# Side-chain chemistry at a nanobody interface with a Vibrio DUF1566 protein

A surface that mixes charged, polar and hydrophobic side chains poses a difficult problem, because a binder must cover the greasy parts without leaving buried polar groups unpaired. The site studied here, on a DUF1566 domain-containing protein from Vibrio, was such a surface, with arginine, glutamate and glutamine lying near leucine, isoleucine and aromatic rings. The binder was a nanobody, numbered sequentially along its chain and not by an antibody scheme. All structures and judgements of binding below came from prediction, and none was measured.

Target sequence: METDNHGPTGEFATFRNLEPTRLCAQYNTIGLYGRTNWRLATRDELSSLHSHYGNMFNAKGWATGDFYWSATSSGSNYYRVALGDGVVGSSPLSYHNYASCVSDS

Starting nanobody: QVQLQESGGGLVQPGGSLRLSCAASGSVSSLDDRGWYRQAPGKQREPVAISLTERLHLYAEPVKGRFTISRDNAQNKVYLQMNSLKPEDTAVYYCWLQRYYTGAESWGQGTQVTVSS

Folding the sequences together gives this model.
């Protein structure tokens, strides 16, 4: 699994609603890094990242001041994962969180 | 509805530079994606550069390092600085905008860029 730049794009930008799905769709449009299968990571994928590396700022320089959006729905909300401490929550689409796109090999 | 108008195209020698401008009229949100596509004769229209935010820009591989997209949200303008131009960059360049929440696309009429000795 490949990520878009070792963490959220836009220098720690946060996104409201499902804006990140359009982010990853535009990566596919432009063929970022020669790939066209970019998507938002699932809740479980983000949690696995933290389980493997621990605090993602210390490990990889990813922003950890806010949660990361996942593609995994929880009713009308979506799960989000804090990559500093592994906390999982869910939030309405009006919240702002980081986004990072992933691409499968 | 958004209307887009390009300017700045022309004829330039290989290695030269051009700056394209696009003026948007109508209601434009800072969240709307905007950018540039191009179409060479006999080829499909292809993306060149996309600006998603004031700081986040995407580039097609053939132009990376040579082209720079920028935007002015206050004046509803988007720019494409094209440096180190090659004959392969010859195309009609189209300004493009996509509504963030609806996905609706708007296109300019295009401006010709010709890179030739």
């Amino acid at each position: 699994m490949e990520t878009d730049n070792h963490g959220p794009t836009g220098e720690f930008a946060t996104f409201r609603n499902l804006e990140p799905t359009r982010l990853c769709a535009q990566y596919n449009t432009i063929g970022l890094y020669g790939r066209t299968n970019w998507r938002l990571a699932t809740r479980d994928e983000l949690s696995s990242l933290h389980s493997h590396y621990g605090n993602m700022f210390n490990a990889k320089g990813w922003a950890t001041g806010d949660f990361y959006w996942s593609a995994t729905s929880s009713g009308s909300n979506y799960y989000r994962v804090a990559l500093g401490d592994g906390v999982v929550g869910s939030s309405p689409l009006s919240y702002h969180n980081y986004a990072s796109c992933v691409s499968d090999s | 509805q958004v209307q887009l108008q390009e300017s700045g195209g022309g004829l330039v020698q290989p290695g030269g530079s051009l700056r394209l401008s696009c003026a948007a009229s109508g209601s434009v949100s800072s969240l709307d994606d905007r950018g540039w596509y191009r179409q060479a004769p006999g080829k499909q229209r292809e993306p060149v550069a996309i600006s998603l935010t004031e700081r986040l820009h995407l580039y097609a591989e053939p132009v990376k390092g040579r082209f720079t997209i920028s935007r002015d949200n206050a004046q509803n303008k988007v720019y494409l600085q094209m440096n180190s131009l090659k004959p392969e960059d010859t195309a009609v360049y189209y300004c493009w905008l996509q509504r963030y929440y609806t996905g609706a696309e708007s296109w300019g009429q295009g401006t010709q860029v010709t890179v030739s000795s």

In the starting model, the nanobody's Asp33, Gln98 and Tyr100 engaged target Glu19, Arg22 and Gln26. Its CDR2 residues Ile50, Leu52 and Leu58, with framework Pro47 and Ala60, covered the helical stretch from target Leu23 to Ile30. Each round altered the current lead, meaning the best design up to that point, and was compared with it. All changes were made in the nanobody.

## 1. L31R and Y100L

With L31R in CDR1 and Y100L in CDR3, the design came out ahead of the start in the prediction and became the current lead. Leu31 had only grazed target Glu19, whereas Arg31 lay near the like charge of target Arg16. Leu100 gave up the tyrosine's hydrogen bonds but still rested against target Glu19 and Arg22, and also reached Leu18. Leucine may have suited the aliphatic parts of these side chains, although neither change could be credited separately.

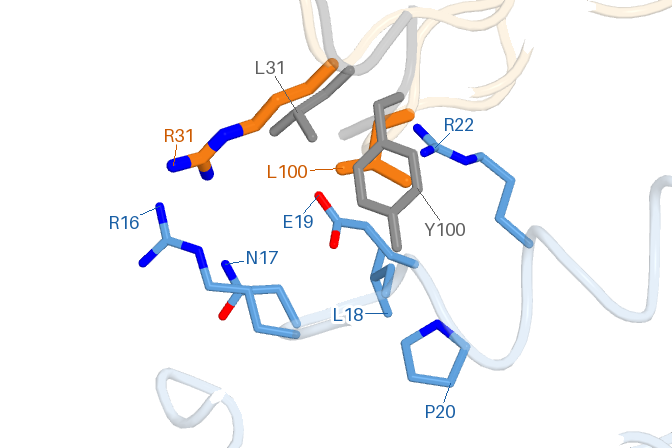
Y100L and L31R near target Arg16, Leu18, Glu19 and Arg22, with old side chains gray, new ones orange and target residues blue. Throughout, dashed lines are the polar contacts of just the one model drawn; the discussion ignores those that don't recur across predictions.

## 2. R55H and Y101W

R55H in CDR2 and Y101W in CDR3 together fell behind in the prediction. Arg55 had brushed target Glu11, while Tyr101 had hydrogen-bonded to target Asn17 and leaned on Leu18. Neither replacement kept a stable contact, which plausibly explained the setback.

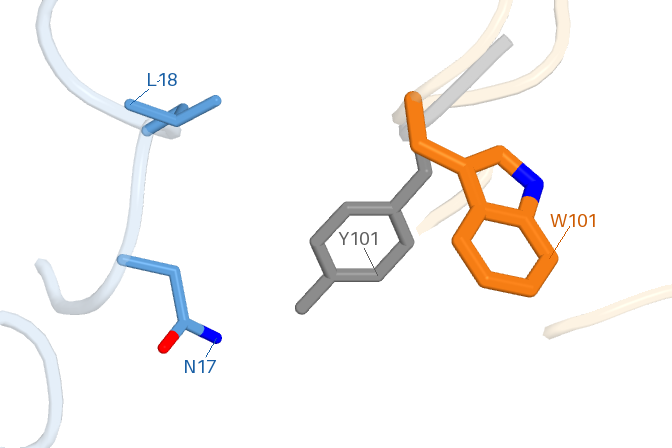
Y101W beside target Asn17 and Leu18.

## 3. I50L and L56T

The CDR2 pair I50L and L56T also came out behind. Leu50 covered target Gln26, Thr29 and Ile30 as isoleucine had. Leu56, however, had nestled against target Pro8 and Phe15, which the shorter, polar threonine merely skimmed, along with Leu23. The nanobody's Asp33 also stopped packing against target Gln26. Weaker hydrophobic coverage at position 56 seemed the likelier cause.

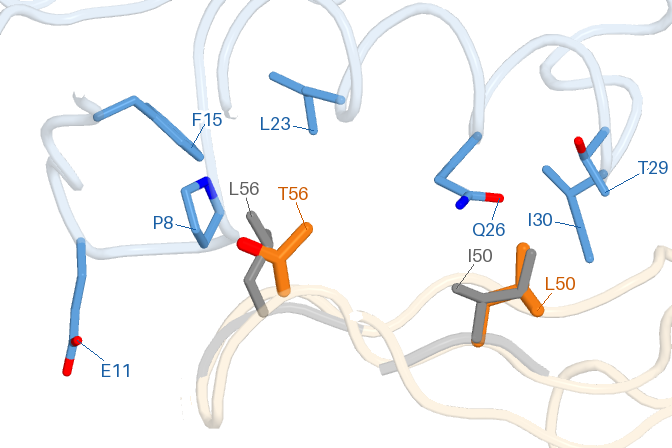
I50L and L56T among target Pro8, Phe15, Gln26, Thr29 and Ile30.

## 4. D33F

D33F, made alone in CDR1, came out ahead in the prediction and was carried forward. Aspartate had formed a salt bridge with target Arg22 and a hydrogen bond with Gln26. Phenylalanine surrendered these, but lay against both side chains and added target Leu23. Burying this patch under a ring was apparently worth more than pairing its polar groups.

The surrounding interface shifted as well. Arg31 gained a hydrogen bond to the backbone of target Thr14, Leu52 reached target Tyr27, and Thr53 met target Glu11. In exchange, the nanobody's Ile50, Leu58 and Ala60 lost touch with target Thr29, Gln26 and Ile30, respectively.

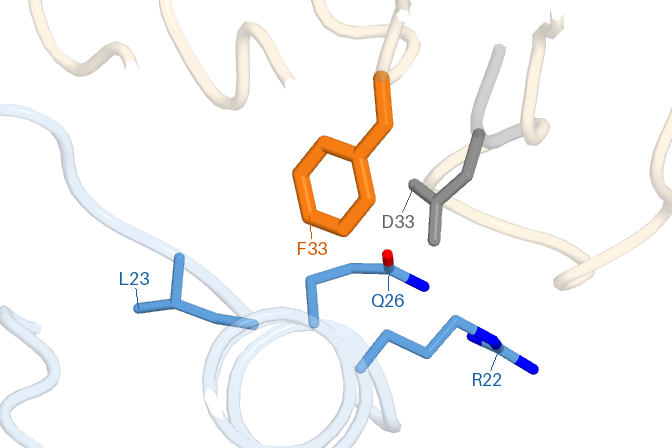
D33F facing target Arg22, Leu23 and Gln26.

## 5. L52F and L100V

Combining L52F in CDR2 with L100V left the design far behind the current lead. Phe52 met the same target residues as leucine, namely Leu23, Gln26 and Tyr27, but the shorter Val100 no longer reached target Phe15. Although Ile50 gained target Gln26, Thr53 lost its packing against target Glu11 and Leu56 lost target Tyr27. Either crowding at position 52 or insufficient reach at 100 could have been responsible.

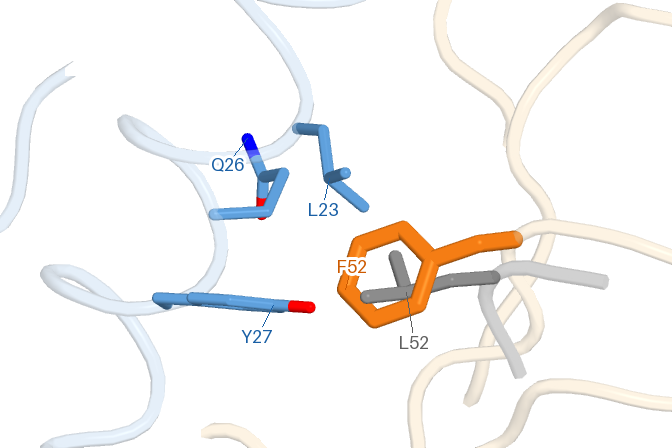
L52F against target Leu23, Gln26 and Tyr27.

## 6. T53Y and L58P

The prediction placed T53Y with L58P, both in CDR2, behind the current lead. Tyr53 lay against target Pro8 and Glu11 but lacked threonine's hydrogen bond to that glutamate. Pro58 kept target Ile30 while losing Tyr27, and the nanobody's Glu54 now sat near the like charge of target Glu11. The design had probably traded a useful polar pairing and some packing for repulsion.

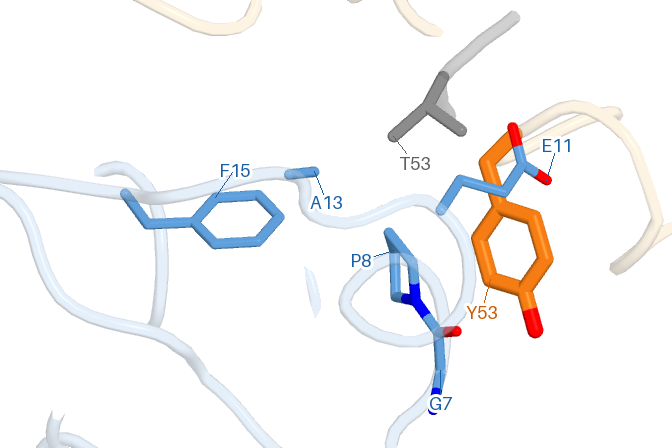
T53Y near target Pro8 and Glu11.

## 7. L100Y

L100Y alone, which restored the original tyrosine, came out far behind. Tyr100 hydrogen-bonded to target Arg16 and kept leucine's contacts with Glu19 and Arg22, but left Phe15. Elsewhere, Phe33, Thr53 and Leu56 lost their packing against target Leu23, Glu11 and Tyr27, respectively. This isolated a preference for leucine in the current lead and suggested that the ring disturbed the seating of the other loops.

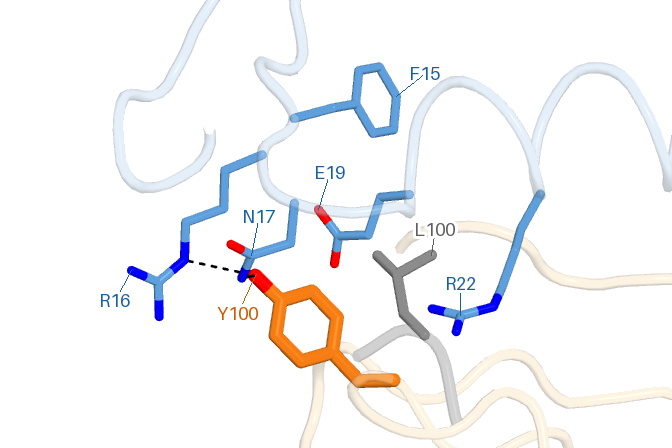
L100Y among target Phe15, Arg16, Glu19 and Arg22.

## 8. R31N and F33Y

When R31N and F33Y were introduced together in CDR1, the design dropped far behind, and no reliable bound arrangement was predicted. In the current lead, Arg31 bonded to the backbone of target Thr14 and formed a salt bridge with Glu19, while Phe33 covered target Arg22, Leu23 and Gln26. Asparagine lacks arginine's charge and reach, and tyrosine adds a hydroxyl that can be costly to bury, but these explanations remained conjectural.

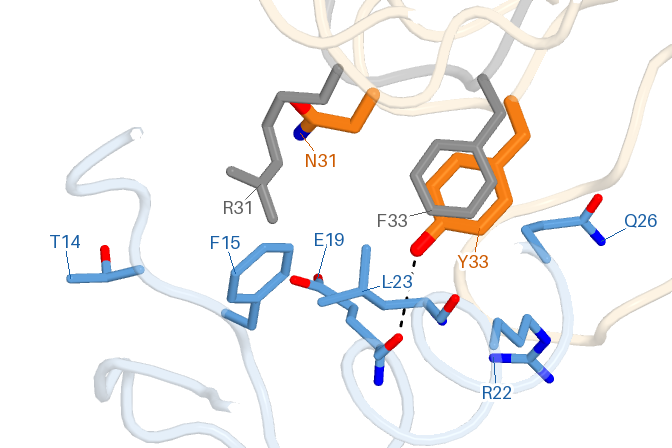
F33Y and R31N with target Thr14, Glu19, Arg22, Leu23 and Gln26.

## 9. R31V and L100F

R31V with L100F likewise finished far behind in the prediction. Valine held no lasting contact in place of arginine's bonds to target Thr14 and Glu19, and Phe100 exchanged target Phe15 for Leu18. Phe33, Thr53 and Leu56 lost the same packing as in round 7, hinting that a ring at position 100 was disruptive even without a hydroxyl.

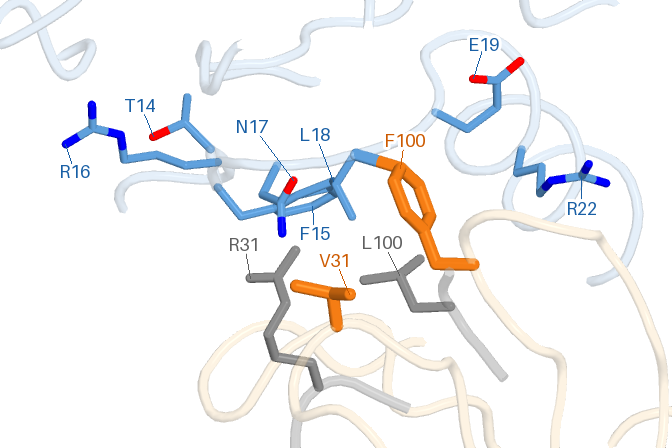
L100F and R31V near target Thr14, Phe15, Leu18 and Glu19.

## 10. F33V and R55Y

A design bearing F33V and R55Y came out far behind, and its placement on the target could not be modelled with confidence. Arg55 had made only a glancing contact with target Glu11, whereas Phe33 had spanned target Arg22, Leu23 and Gln26. Shrinking the ring to valine was therefore the more plausible cause, though it was not isolated.

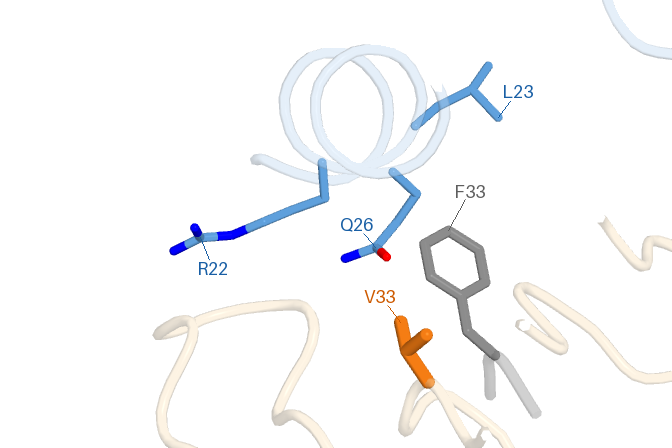
F33V opposite target Arg22, Leu23 and Gln26.

## 11. S30I and I50L

S30I in CDR1 and I50L in CDR2 moved the design ahead in the prediction, making it the current lead. The nanobody's position 30 had no persistent target contact before or after. Leu50 touched target Gln26 as well as Ile30, where isoleucine had by now touched only the latter, although Leu56 lost target Pro8. Leucine's different branching may have fitted the helix better, but an indirect effect of S30I was also possible. The result strengthened the suspicion that L56T had caused the setback in round 3.

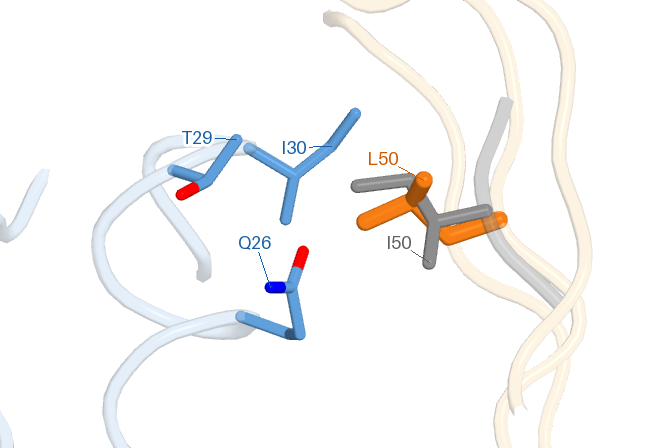
I50L beside target Gln26, Thr29 and Ile30.

## 12. R31M and G103R

Pairing R31M with G103R in CDR3 put the design far behind. Met31 rested on target Phe15 but could not replace the bonds to Thr14 and Glu19. Arg103 pressed a positive charge against target Arg22, which glycine had scarcely met. Leu100 lost target Phe15, and Thr102 lost its backbone hydrogen bond to target Arg22. New hydrogen bonds from Tyr101 to target Arg16 and Glu19 evidently did not offset what looked like poorer charge matching.

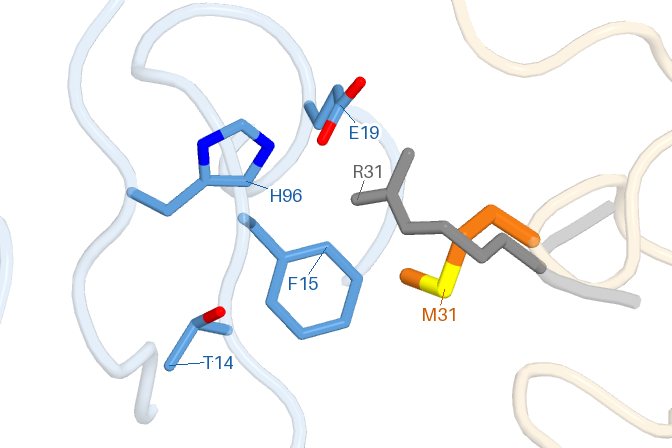
R31M near target Thr14, Phe15 and Glu19.

## 13. L100Y and T102Q

The CDR3 changes L100Y and T102Q came out far behind in the prediction. Tyr100 this time retained target Phe15 and Glu19, and both positions kept their backbone hydrogen bonds to target Arg22. The contacts thus did not explain the result, although it agreed with tyrosine's showing in round 7.

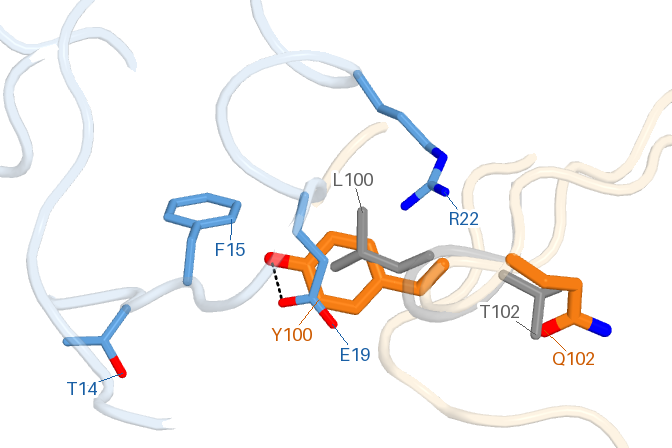
L100Y and T102Q with target Phe15, Glu19 and Arg22.

## 14. T53N and L100I

With T53N and L100I, the design trailed the current lead. Thr53 had hydrogen-bonded to target Glu11 and lain against it and Ala13, whereas asparagine made no consistent contact. Ile100 kept target Glu19 and the backbone bond to Arg22 but lost Phe15, as valine had. Branching next to the backbone may have suited this position poorly, though either change could have contributed.

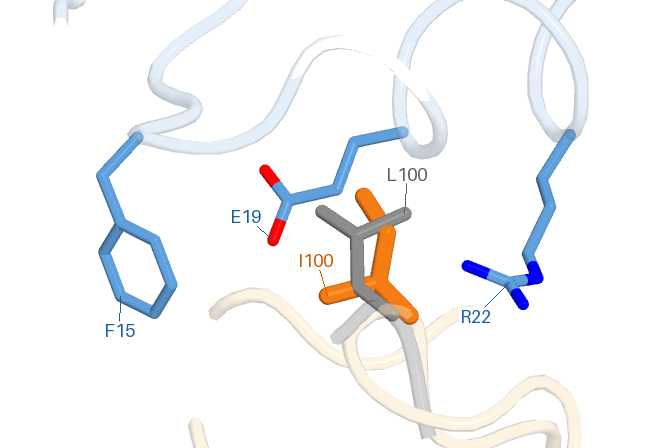
L100I near target Phe15, Glu19 and Arg22.

## 15. Y59A and Y101D

Y59A in CDR2 and Y101D in CDR3 came out ahead, and both entered the current lead. Position 59 still only brushed target Ile30, but neighbouring Ala60 regained its packing there. Asp101 preserved the backbone hydrogen bond to target Arg22. A negative charge might have been welcome near that arginine, but no salt bridge appeared, and the contacts explained the gain only partly.

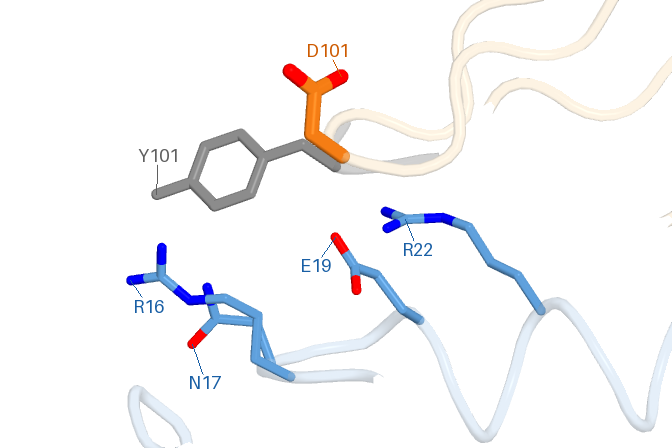
Y101D with target Arg16, Asn17, Glu19 and Arg22.

## 16. R31F and E54Y

The prediction put R31F with E54Y in CDR2 behind the current lead. Phe31 had no enduring contact to replace arginine's bonds to target Thr14 and Glu19. Position 54 stayed clear of the target as either residue, so the missing arginine was the likelier explanation.

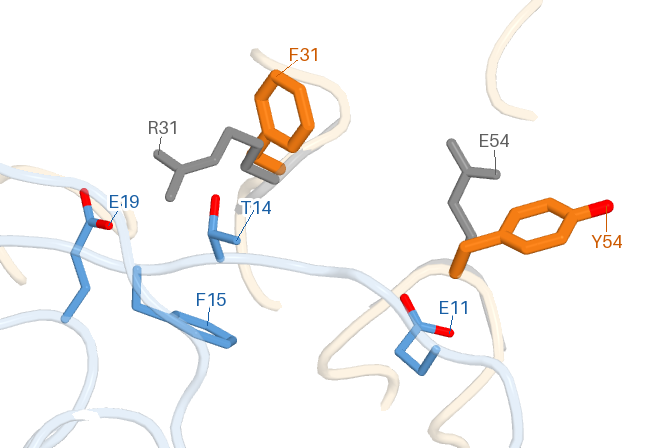
R31F and E54Y with target Glu11, Thr14, Phe15 and Glu19.

## 17. R31H and F33G

R31H together with F33G came out far behind. His31 merely grazed target Ala13 and Phe15, without the bonds to Thr14 and Glu19, and Gly33 replaced the ring's broad coverage with a faint touch on target Gln26. Leu100 gained packing against target Arg22, but Leu50 lost target Gln26 and Ala60 lost target Ile30. Removing both CDR1 anchors probably loosened the wider interface.

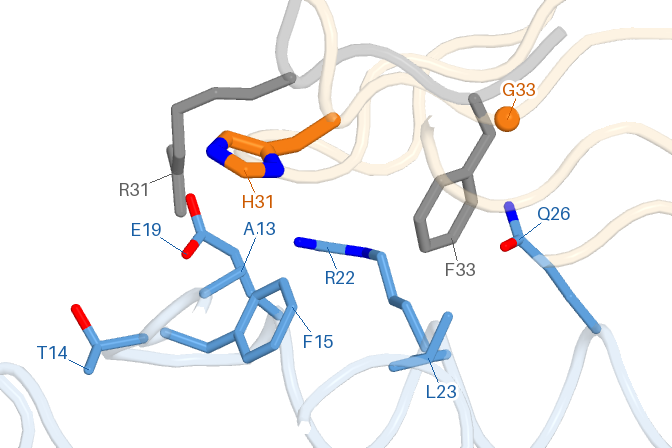
R31H and F33G with target Thr14, Phe15, Glu19, Arg22, Leu23 and Gln26.

## What the predictions favored

The best design was that of round 15, carrying S30I, L31R, D33F, I50L, Y59A, Y100L and Y101D. It came out far ahead of the start in the prediction, with a confidently modelled interface.

Final nanobody: QVQLQESGGGLVQPGGSLRLSCAASGSVSIRDFRGWYRQAPGKQREPVALSLTERLHLAAEPVKGRFTISRDNAQNKVYLQMNSLKPEDTAVYYCWLQRLDTGAESWGQGTQVTVSS

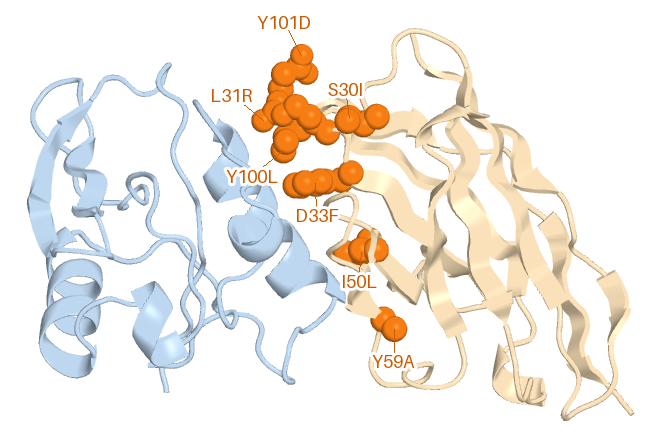
The final complex, with the target pale blue, the nanobody pale orange and side chains that differ from the start as orange spheres.

The predictions favored hydrophobic coverage of the target helix from Arg22 to Ile30. The nanobody's Phe33 lay over target Arg22, Leu23 and Gln26, while leucines at 50, 52, 56 and 58, with Pro47 and Ala60, extended the coverage toward target Tyr27 and Ile30. Leu100 met target Phe15 and Glu19. Single changes supported only phenylalanine over aspartate at 33 and leucine over tyrosine at 100, so the other preferences were inferred from paired changes.

Polar contacts completed the modelled interface. A long, positive side chain at 31 paired with target Glu19 and the Thr14 backbone, a small hydroxyl-bearing one at 53 bonded to target Glu11, and Gln98 bonded to target Gln26. The nanobody's backbone at 100 to 102 held target Arg22.

The predictions argued against replacing Arg31 or Thr53, shrinking or hydroxylating Phe33, shortening Leu56, and placing aromatic or β-branched residues at 100. They also suggested keeping positive charge away from target Arg22 and negative charge away from target Glu11.